# Fitting an antibody to a bacterial BRCT domain-containing protein

This site on a bacterial BRCT domain-containing protein poses a problem of mixed chemistry. Its helices present aromatic and other hydrophobic side chains, with lysines, an aspartate and an asparagine close by. An antibody has to cover the greasy surface while leaving the polar groups either a partner or access to water.

The target sequence is: MNIRIQNFGENLLNRPSGREAFLMAKAYIFKDIKPTEEIVLDFEEIKVMTPSWLDEFITGIKTEFNNELKYINTENPSVSASLKTILV

The starting antibody Fv is: VH: QVQLVQSGAEVKKPGSSVKVSCKASGGTFSDYVYSWVRQAPGQGLEYLGWIFLLLDVIKYNEKFKGRVTITADKSTSTAYMELSSLRSEDTAVYYCARSDVGSGPTGISLDYWGQGTMVTVSS VL: DVVMTQSPLSLPVTLGQPASISCRSSQSLVDSYGNTVLYWFQQRPGQSPRRLIYKASNRSSGVPDRFSGSGSGTDFTLKISRVEAEDVGVYYCMQSVRFIPTFGQGTKLEIK

Folding the sequences together gives this model.
């Protein structure tokens, strides 16, 4: 399953909008996801992202779903830095 | 002032395809979920699928097993449903409906409905 | 699939009297955030469906206050406090807890 993060905006800056994006993704993308499906987060064309936004989005997924996460097109410096900050 | 205006009635032969259009007005077209629902004569409502352009998501009722194709054209604010390999059982009124997304994770709500398109499949 | 079962399927009512339609789901319609994803629709003869009730108990805009919805979990009720001639038609419940919504069979309301 591929999710284009730009669909939530090009400037992804705060926790409330990260939480809202997760809730929308849950309602329209993840609701009936099979446990064996891989969730691919695609960061193509993102201009600016913060660790706070990304943390809310990913924490939402990890809290409610056990699916494997994959990250692609992560070359944007704010995306790369945000991923390094929140992934341990 | 939300309006969903559908294409006119169609008479089709078994084995052919039909494509029904739904032109939407009111709001930004890509911000809403557009659904297709049908009703055979004297029968209840049956869901075909939906499209949400904002998130690039299309979902189909698996009962139709690839016979239904749902598309949309943002530039004309028009949703489409194509049903292929038509059978007499596909004779129905086909509705488009719009669901608003603004009140949290509430799912598909079918807030506004088109006038319906009668599709008759007969030999 | 979530199966929606309506009762009765045919409902003859005297004008001015109350009417009650039951809808039962095979699964809970409460999502993980506590929302009840249950809707009621009215289809008058020869017309498109119209949404009456959203989230089990909320009246849609322009719907008369004689219509009310109630219930939770798997059991839901649509009530009409005083039936009017314009209320003739078929009433459907719908669940939206899954990606593909499903409808009840419909309840035909008639004036006797």
């Amino acid at each position: 399953m591929n999710i284009r993060i730009q669909n939530f905006g090009e400037n992804l800056l705060n926790r409330p909008s990260g939480r809202e994006a997760f809730l929308m993704a849950k309602a329209y993308i993840f609701k009936d996801i099979k446990p064996t499906e891989e969730i691919v987060l695609d960061f193509e064309e993102i201009k600016v992202m913060t660790p706070s936004w990304l943390d809310e989005f990913i924490t939402g997924i990890k809290t409610e779903f056990n699916n494997e996460l994959k990250y692609i097109n992560t070359e944007n410096p704010s995306v790369s830095a945000s991923l390094k900050t929140i992934l341990v | 002032q939300v309006q969903l205006v559908q294409s006119g009635a169609e008479v089709k032969k078994p084995g052919s395809s039909v494509k029904v259009s739904c032109k939407a007005s009111g709001g930004t077209f890509s911000d809403y979920v557009y659904s297709w629902v049908r009703q055979a004569p004297g029968q209840g409502l049956e869901y075909l699928g939906w499209i949400f352009l904002l998130l690039d998501v299309i979902k189909y009722n698996e009962k139709f097993k690839g016979r239904v194709t749902i598309t949309a054209d943002k530039s004309t604010s028009t949703a489409y449903m194509e049903l292929s390999s038509l059978r007499s059982e596909d004779t129905a009124v086909y509705y488009c409906a719009r669901s608003d997304v603004g009140s949290g994770p509430t799912g598909i709500s079918l807030d506004y409905w088109g006038q319906g398109t009668m599709v008759t499949v007969s030999s | 699939d979530v199966v929606m079962t309506q009762s009765p399927l045919s409902l003859p009512v005297t004008l001015g009297q109350p009417a009650s339609i039951s809808c039962r789901s095979s699964q809970s319609l409460v999502d993980s955030y506590g929302n009840t994803v249950l809707y009621w629709f009215q289809q008058r003869p020869g017309q498109s469906p119209r949404r009456l009730i959203y989230k089990a108990s909320n009246r849609s805009s322009g719907v008369p206050d004689r219509f009310s919805g109630s219930g939770s979990g798997t059991d839901f009720t649509l009530k009409i406090s005083r039936v009017e001639a314009e209320d003739v038609g078929v009433y459907y419940c719908m669940q939206s807890v899954r990606f593909i919504p499903t409808f009840g069979q419909g309840t035909k309301l008639e004036i006797k």

All structures and binding effects described here are predicted by computer rather than measured in a laboratory. Residues are numbered sequentially along each chain, not by an antibody convention. Each round makes one substitution in the incumbent, the best design so far, and is judged against it.

Round 1. Light-chain Ser32→Gly removes a CDR-L1 side chain that hydrogen-bonds to target Lys26. The sequence containing it is predicted to bind about as tightly as before, so the starting design remains the incumbent. Glycine only grazes Lys26, which suggests that the serine's hydrogen bond is worth little, perhaps because water can replace it.

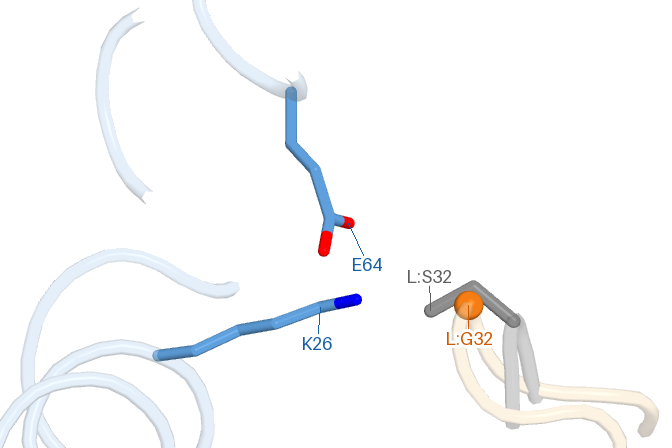
Light-chain Ser32→Gly, with the old side chain in gray, the new residue in orange, and target Lys26 and Glu64 in blue. Dashes in these pictures mark polar contacts in a single prediction; some don't hold up in repeat predictions, and the text doesn't count them.

Round 2. Heavy-chain Leu54→Lys changes a CDR-H2 residue that just brushes target Asn7 and Met24. With it applied, predicted binding is enhanced, and this variant becomes the incumbent. The lysine rests against Met24. Its flexible, unbranched stem probably supplies hydrophobic contact while letting the charged tip stay in water.

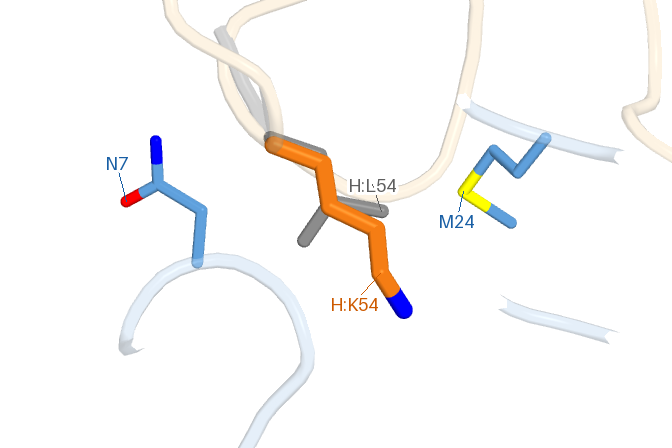
Heavy-chain Leu54→Lys beside target Asn7 and Met24.

Round 3. Light-chain Val97→Ile enlarges a CDR-L3 residue in marginal contact with target Lys31. The computed effect on binding is neutral, and the incumbent stays. Isoleucine makes the same faint contact, so the extra carbon apparently finds nothing to cover.

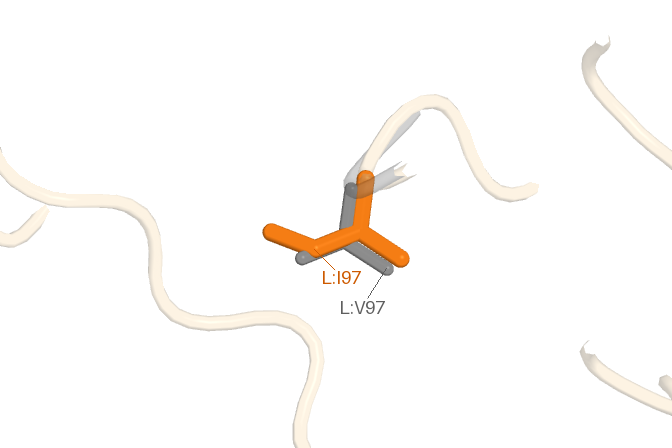
Light-chain Val97→Ile, with no target residue near enough to draw.

Round 4. Heavy-chain Lys54→Phe puts an aromatic ring where the lysine lies against target Met24. It is a predicted loss for binding, and lysine is kept. Phenylalanine also contacts Met24, so that contact alone does not explain the difference. Lysine's flexibility or charge may matter more than added hydrophobic surface.

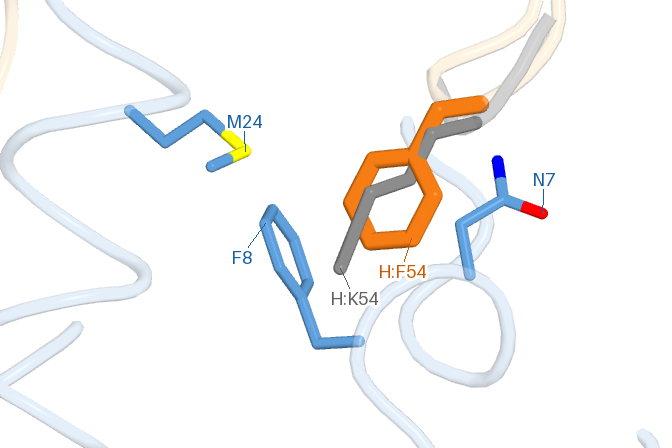
Heavy-chain Lys54→Phe with target Asn7, Phe8 and Met24.

Round 5. Light-chain Ser96→Glu adds a negative charge to CDR-L3, at a residue that forms a backbone hydrogen bond with target Lys31. If you make this substitution, modelled binding stays put, and so does the incumbent. Glutamate keeps the bond and adds a salt bridge to Lys31. The cost of desolvating and ordering two flexible side chains may cancel their attraction.

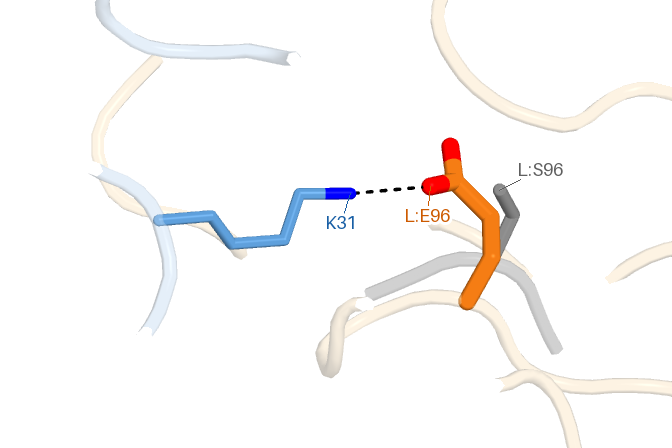
Light-chain Ser96→Glu next to target Lys31.

Round 6. Heavy-chain Phe52→Ser replaces a CDR-H2 ring that sits against target Met24 and Tyr28. The resulting sequence is predicted to bind far more loosely and is set aside. The model cannot place this variant reliably on the target, so its contacts are unknown. A small polar side chain presumably cannot cover the surface that the ring does.

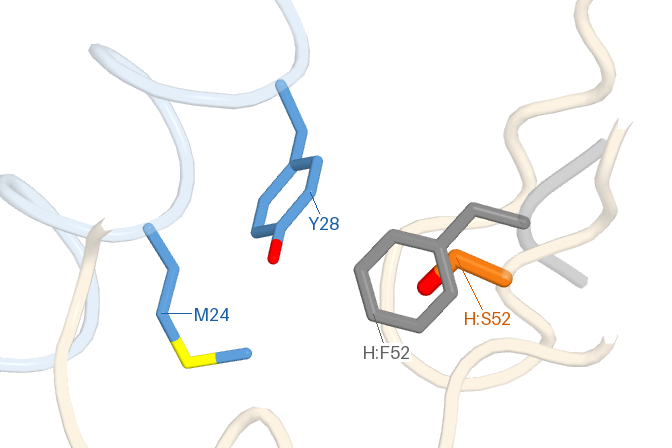
Heavy-chain Phe52→Ser with target Met24 and Tyr28.

Round 7. Heavy-chain Trp50→Asn exchanges another CDR-H2 aromatic, which leans on target Tyr28, for a short amide. With this change, binding is expected to be greatly reduced, and tryptophan stays. No trustworthy bound arrangement emerges. The likely explanation is that the broad indole forms part of the enclosure around Tyr28, a job for which asparagine is too small and polar.

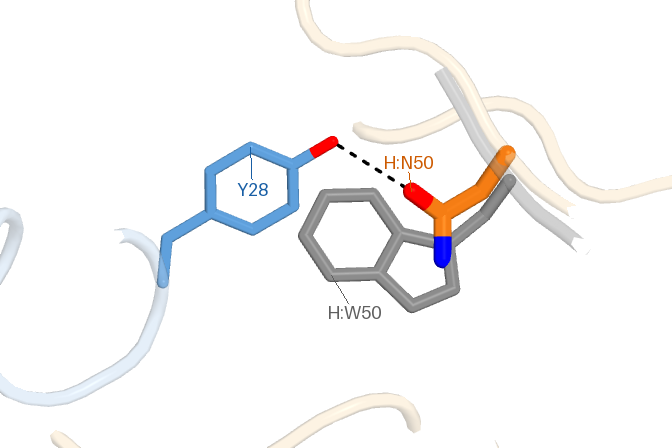
Heavy-chain Trp50→Asn beside target Tyr28.

Round 8. Heavy-chain Lys54→Asn shortens and neutralizes the side chain that meets target Met24. The predicted effect on binding is detrimental, so the incumbent holds. Asparagine loses Met24 and only skims target Asn7, probably for lack of reach. Heavy-chain Val101 gains contact with Met24, and light-chain Phe99 with target Phe30, but these do not appear to compensate.

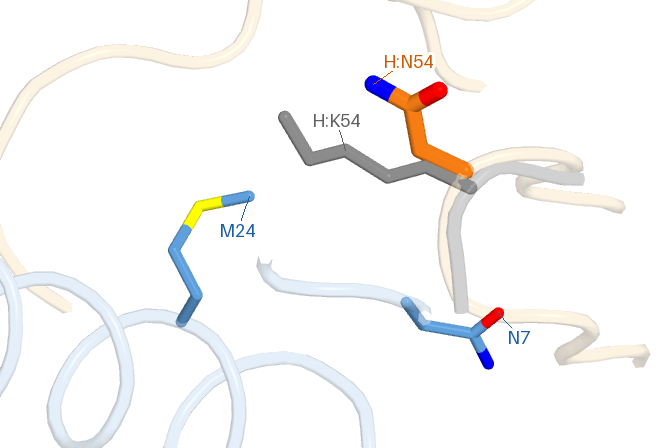
Heavy-chain Lys54→Asn with target Asn7 and Met24.

Round 9. Heavy-chain Lys54→Ile swaps the same Met24 partner for a branched hydrocarbon. This is a large loss for computed binding, and lysine is retained. Like the original leucine, isoleucine hardly reaches target Asn7 and Met24. Branching next to the backbone may also suit the loop poorly, though the contacts do not account for the size of the drop.

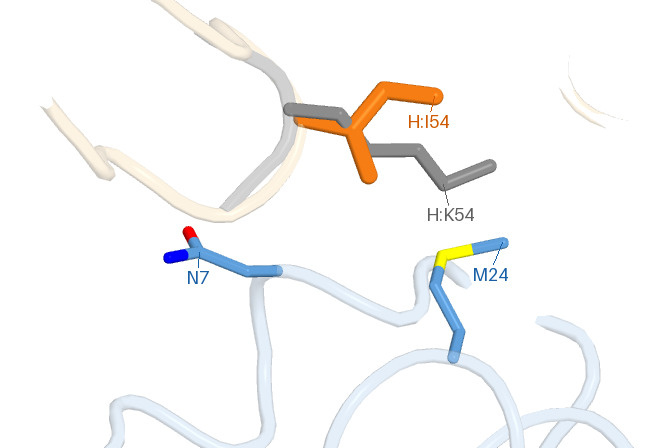
Heavy-chain Lys54→Ile near target Asn7 and Met24.

Round 10. Heavy-chain Leu55→Ala trims a CDR-H2 side chain nestled among target Phe8, Met24, Tyr28 and Ile29. If you make this substitution, predicted binding goes down sharply, so leucine stays. The modelled complex is too uncertain to read contacts from. Leucine probably fills the space where these hydrophobic residues meet, which a lone methyl group would leave largely empty.

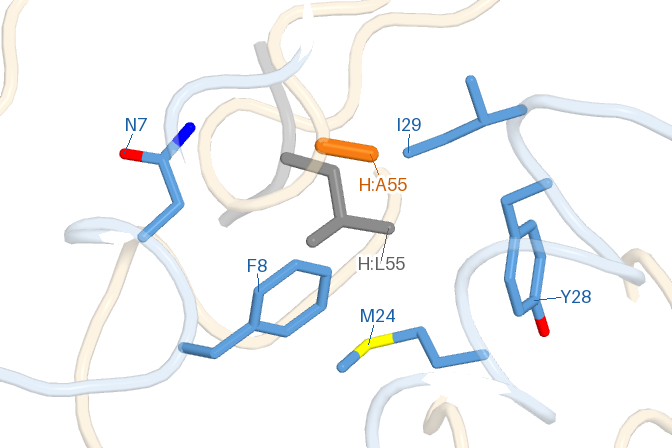
Heavy-chain Leu55→Ala among target Asn7, Phe8, Met24, Tyr28 and Ile29.

Round 11. Light-chain Ser32→Lys replaces the hydrogen-bond partner of target Lys26 with a long, positive side chain. The sequence carrying it is expected to bind more loosely and is not kept. The new lysine lies against target Glu64 and forms a salt bridge with it, while heavy-chain Pro105 gains contact with target Met24. Those gains do not explain the decline, but extra bulk and positive charge near Lys26 might.

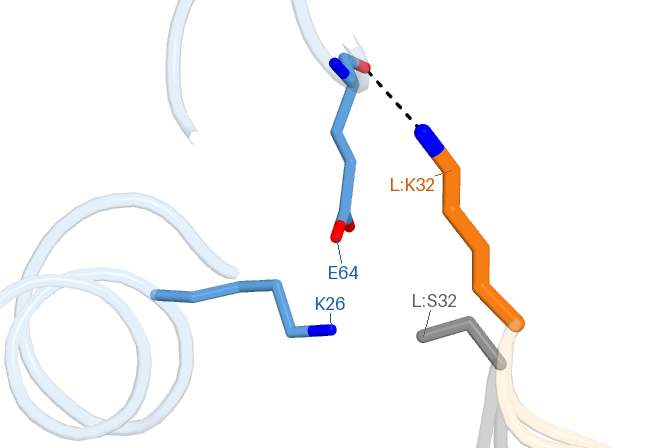
Light-chain Ser32→Lys with target Lys26 and Glu64.

Round 12. Heavy-chain Ile108→Leu moves the branch point of a CDR-H3 side chain that lightly touches target Tyr28. With it applied, modelled binding is maintained, and the incumbent is unchanged. Leucine touches Tyr28 just as lightly, so the choice between these isomers seems to matter little.

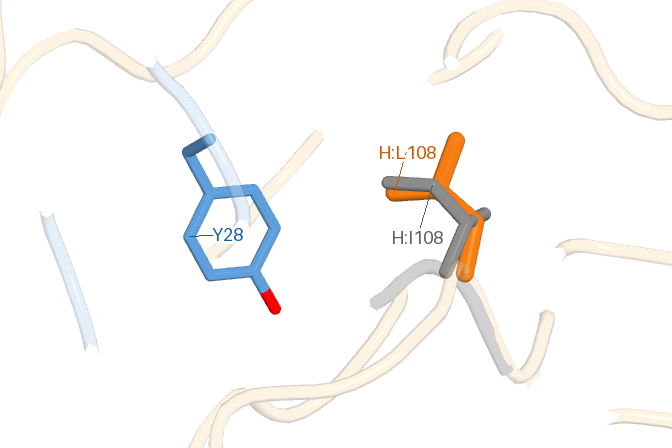
Heavy-chain Ile108→Leu near target Tyr28.

Round 13. Heavy-chain Gly107→Val adds a side chain where CDR-H3 makes a backbone hydrogen bond to target Tyr28. The computed effect on binding is unfavorable, and glycine stays. Valine presses against target Ala27 and Tyr28, but the hydrogen bond is gone. A branched residue may crowd this spot or resist a backbone shape that glycine adopts easily.

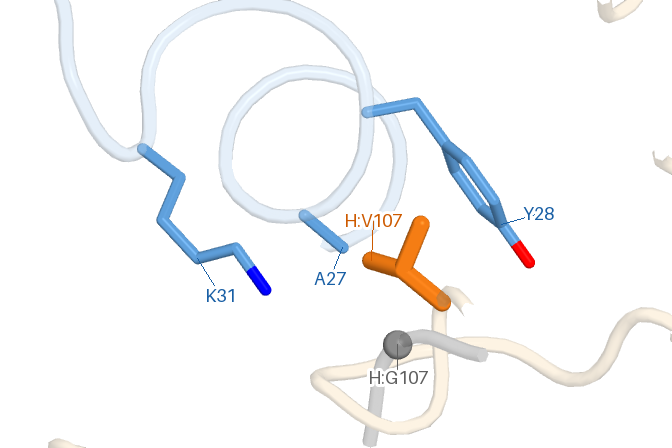
Heavy-chain Gly107→Val with target Ala27, Tyr28 and Lys31.

Round 14. Light-chain Phe99→Asp replaces a CDR-L3 aromatic that contacts target Tyr28, Ile29, Lys31 and Asp32, with a backbone hydrogen bond to Asp32. It is a predicted gain for binding and joins heavy-chain Lys54 in the incumbent. Aspartate keeps the bond and the contact with Asp32, but gives up the other three residues and brings two negative charges together. The local chemistry does not explain the improvement. Heavy-chain Pro105 now settles against target Met24 and Tyr28, so the benefit may come indirectly from a better-seated CDR-H3.

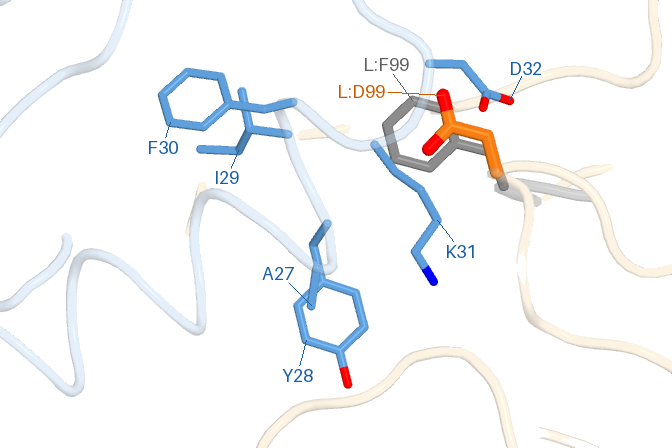
Light-chain Phe99→Asp alongside target residues Ala27 through Asp32.

Round 15. Heavy-chain Lys54→Tyr offers a ring with a polar tip in place of the lysine resting on target Met24. If you make this change, expected binding falls steeply, and the incumbent stands. Tyrosine still contacts Met24, but heavy-chain Pro105 loses its packing against target Tyr28. A rigid ring may shift how the antibody sits, a problem that a hydroxyl would not relieve.

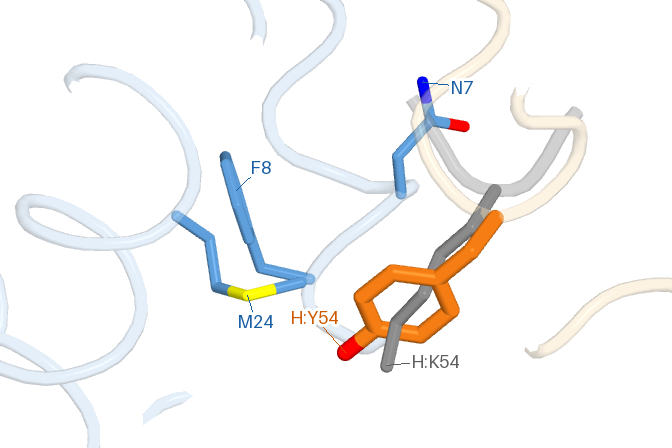
Heavy-chain Lys54→Tyr with target Asn7, Phe8 and Met24.

Round 16. Heavy-chain Gly107→Ile adds bulk at the residue whose backbone hydrogen-bonds to target Tyr28. The sequence containing it is predicted to bind more loosely, so glycine is kept. Isoleucine preserves the bond and contacts target Ala27, Tyr28 and Lys31. However, heavy-chain Pro105 no longer fits against target Met24 and Tyr28, and heavy-chain Ile108 eases off Tyr28. Since valine and isoleucine both fall short while only valine loses the bond, disturbance of the loop is the likelier shared cause.

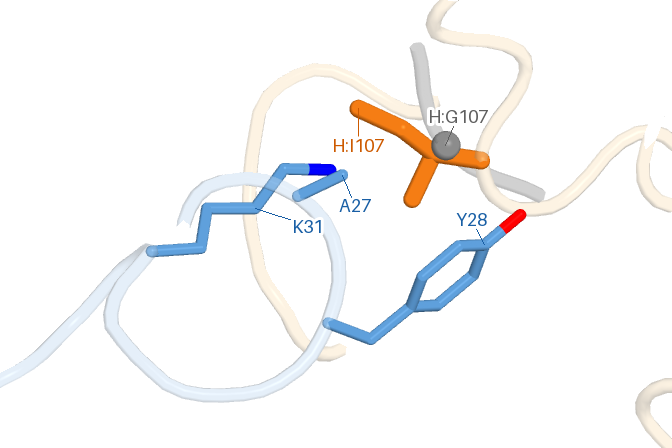
Heavy-chain Gly107→Ile with target Ala27, Tyr28 and Lys31.

Round 17. Light-chain Tyr33→Phe removes the hydroxyl from a CDR-L1 ring lying against target Leu23 and Lys26. With it applied, computed binding is enhanced, making this the new incumbent. Phenylalanine keeps both contacts and adds target Ala27, while the hydrogen bond from light-chain Ser32 to Lys26 becomes a backbone one. Without a hydroxyl to accommodate, the ring can probably sit more snugly on the helix.

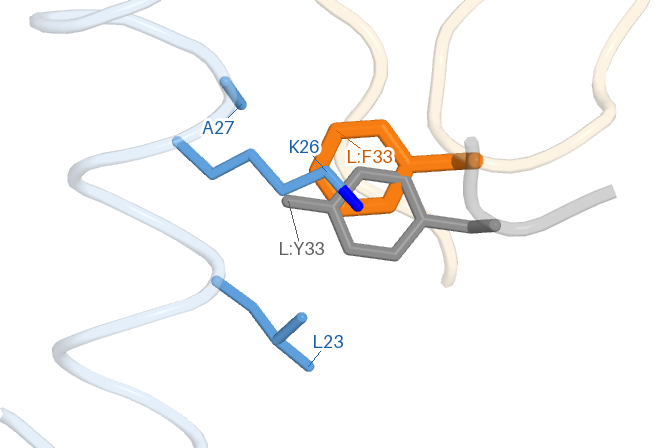
Light-chain Tyr33→Phe with target Leu23, Lys26 and Ala27.

The best design of the series carries heavy-chain Leu54→Lys and light-chain Tyr33→Phe/Phe99→Asp. It is predicted to bind far better than the starting antibody, and its interface is modelled with confidence.

Its sequence is: VH: QVQLVQSGAEVKKPGSSVKVSCKASGGTFSDYVYSWVRQAPGQGLEYLGWIFLKLDVIKYNEKFKGRVTITADKSTSTAYMELSSLRSEDTAVYYCARSDVGSGPTGISLDYWGQGTMVTVSS VL: DVVMTQSPLSLPVTLGQPASISCRSSQSLVDSFGNTVLYWFQQRPGQSPRRLIYKASNRSSGVPDRFSGSGSGTDFTLKISRVEAEDVGVYYCMQSVRDIPTFGQGTKLEIK

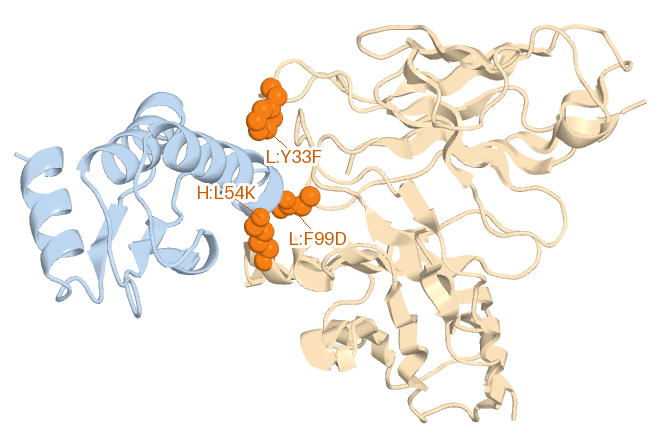
The whole final complex, with the target in pale blue, the antibody in pale orange, and side chains that differ from the start as orange spheres.

For this target, the predictions favor a hydrophobic enclosure around its Tyr28 and Met24, extending to its Phe8 and Ile29. Heavy-chain Trp50, Phe52 and Leu55 appear to carry that enclosure, so keep the two aromatics and the full-sized aliphatic side chain. Heavy-chain Val33, Val57, Val101 and Pro105 add packing, and heavy-chain Asp56 hydrogen-bonds to target Asn7, although no round tests these positions.

Around that core, the models prefer flexible lysine at heavy-chain position 54 over the aromatic, branched and short polar alternatives tried, and glycine over branched residues at heavy-chain position 107. On the light chain they favor phenylalanine at 33 and aspartate at 99, the latter possibly through an indirect effect. Light-chain position 32 does best when small, while light-chain 97 and heavy-chain 108 each tolerate a conservative swap.

The predictions argue against shrinking the core side chains, crowding CDR-H3, or counting on extra contacts for their own sake. That includes salt bridges to target Lys31 and Glu64, neither of which comes with better predicted binding here.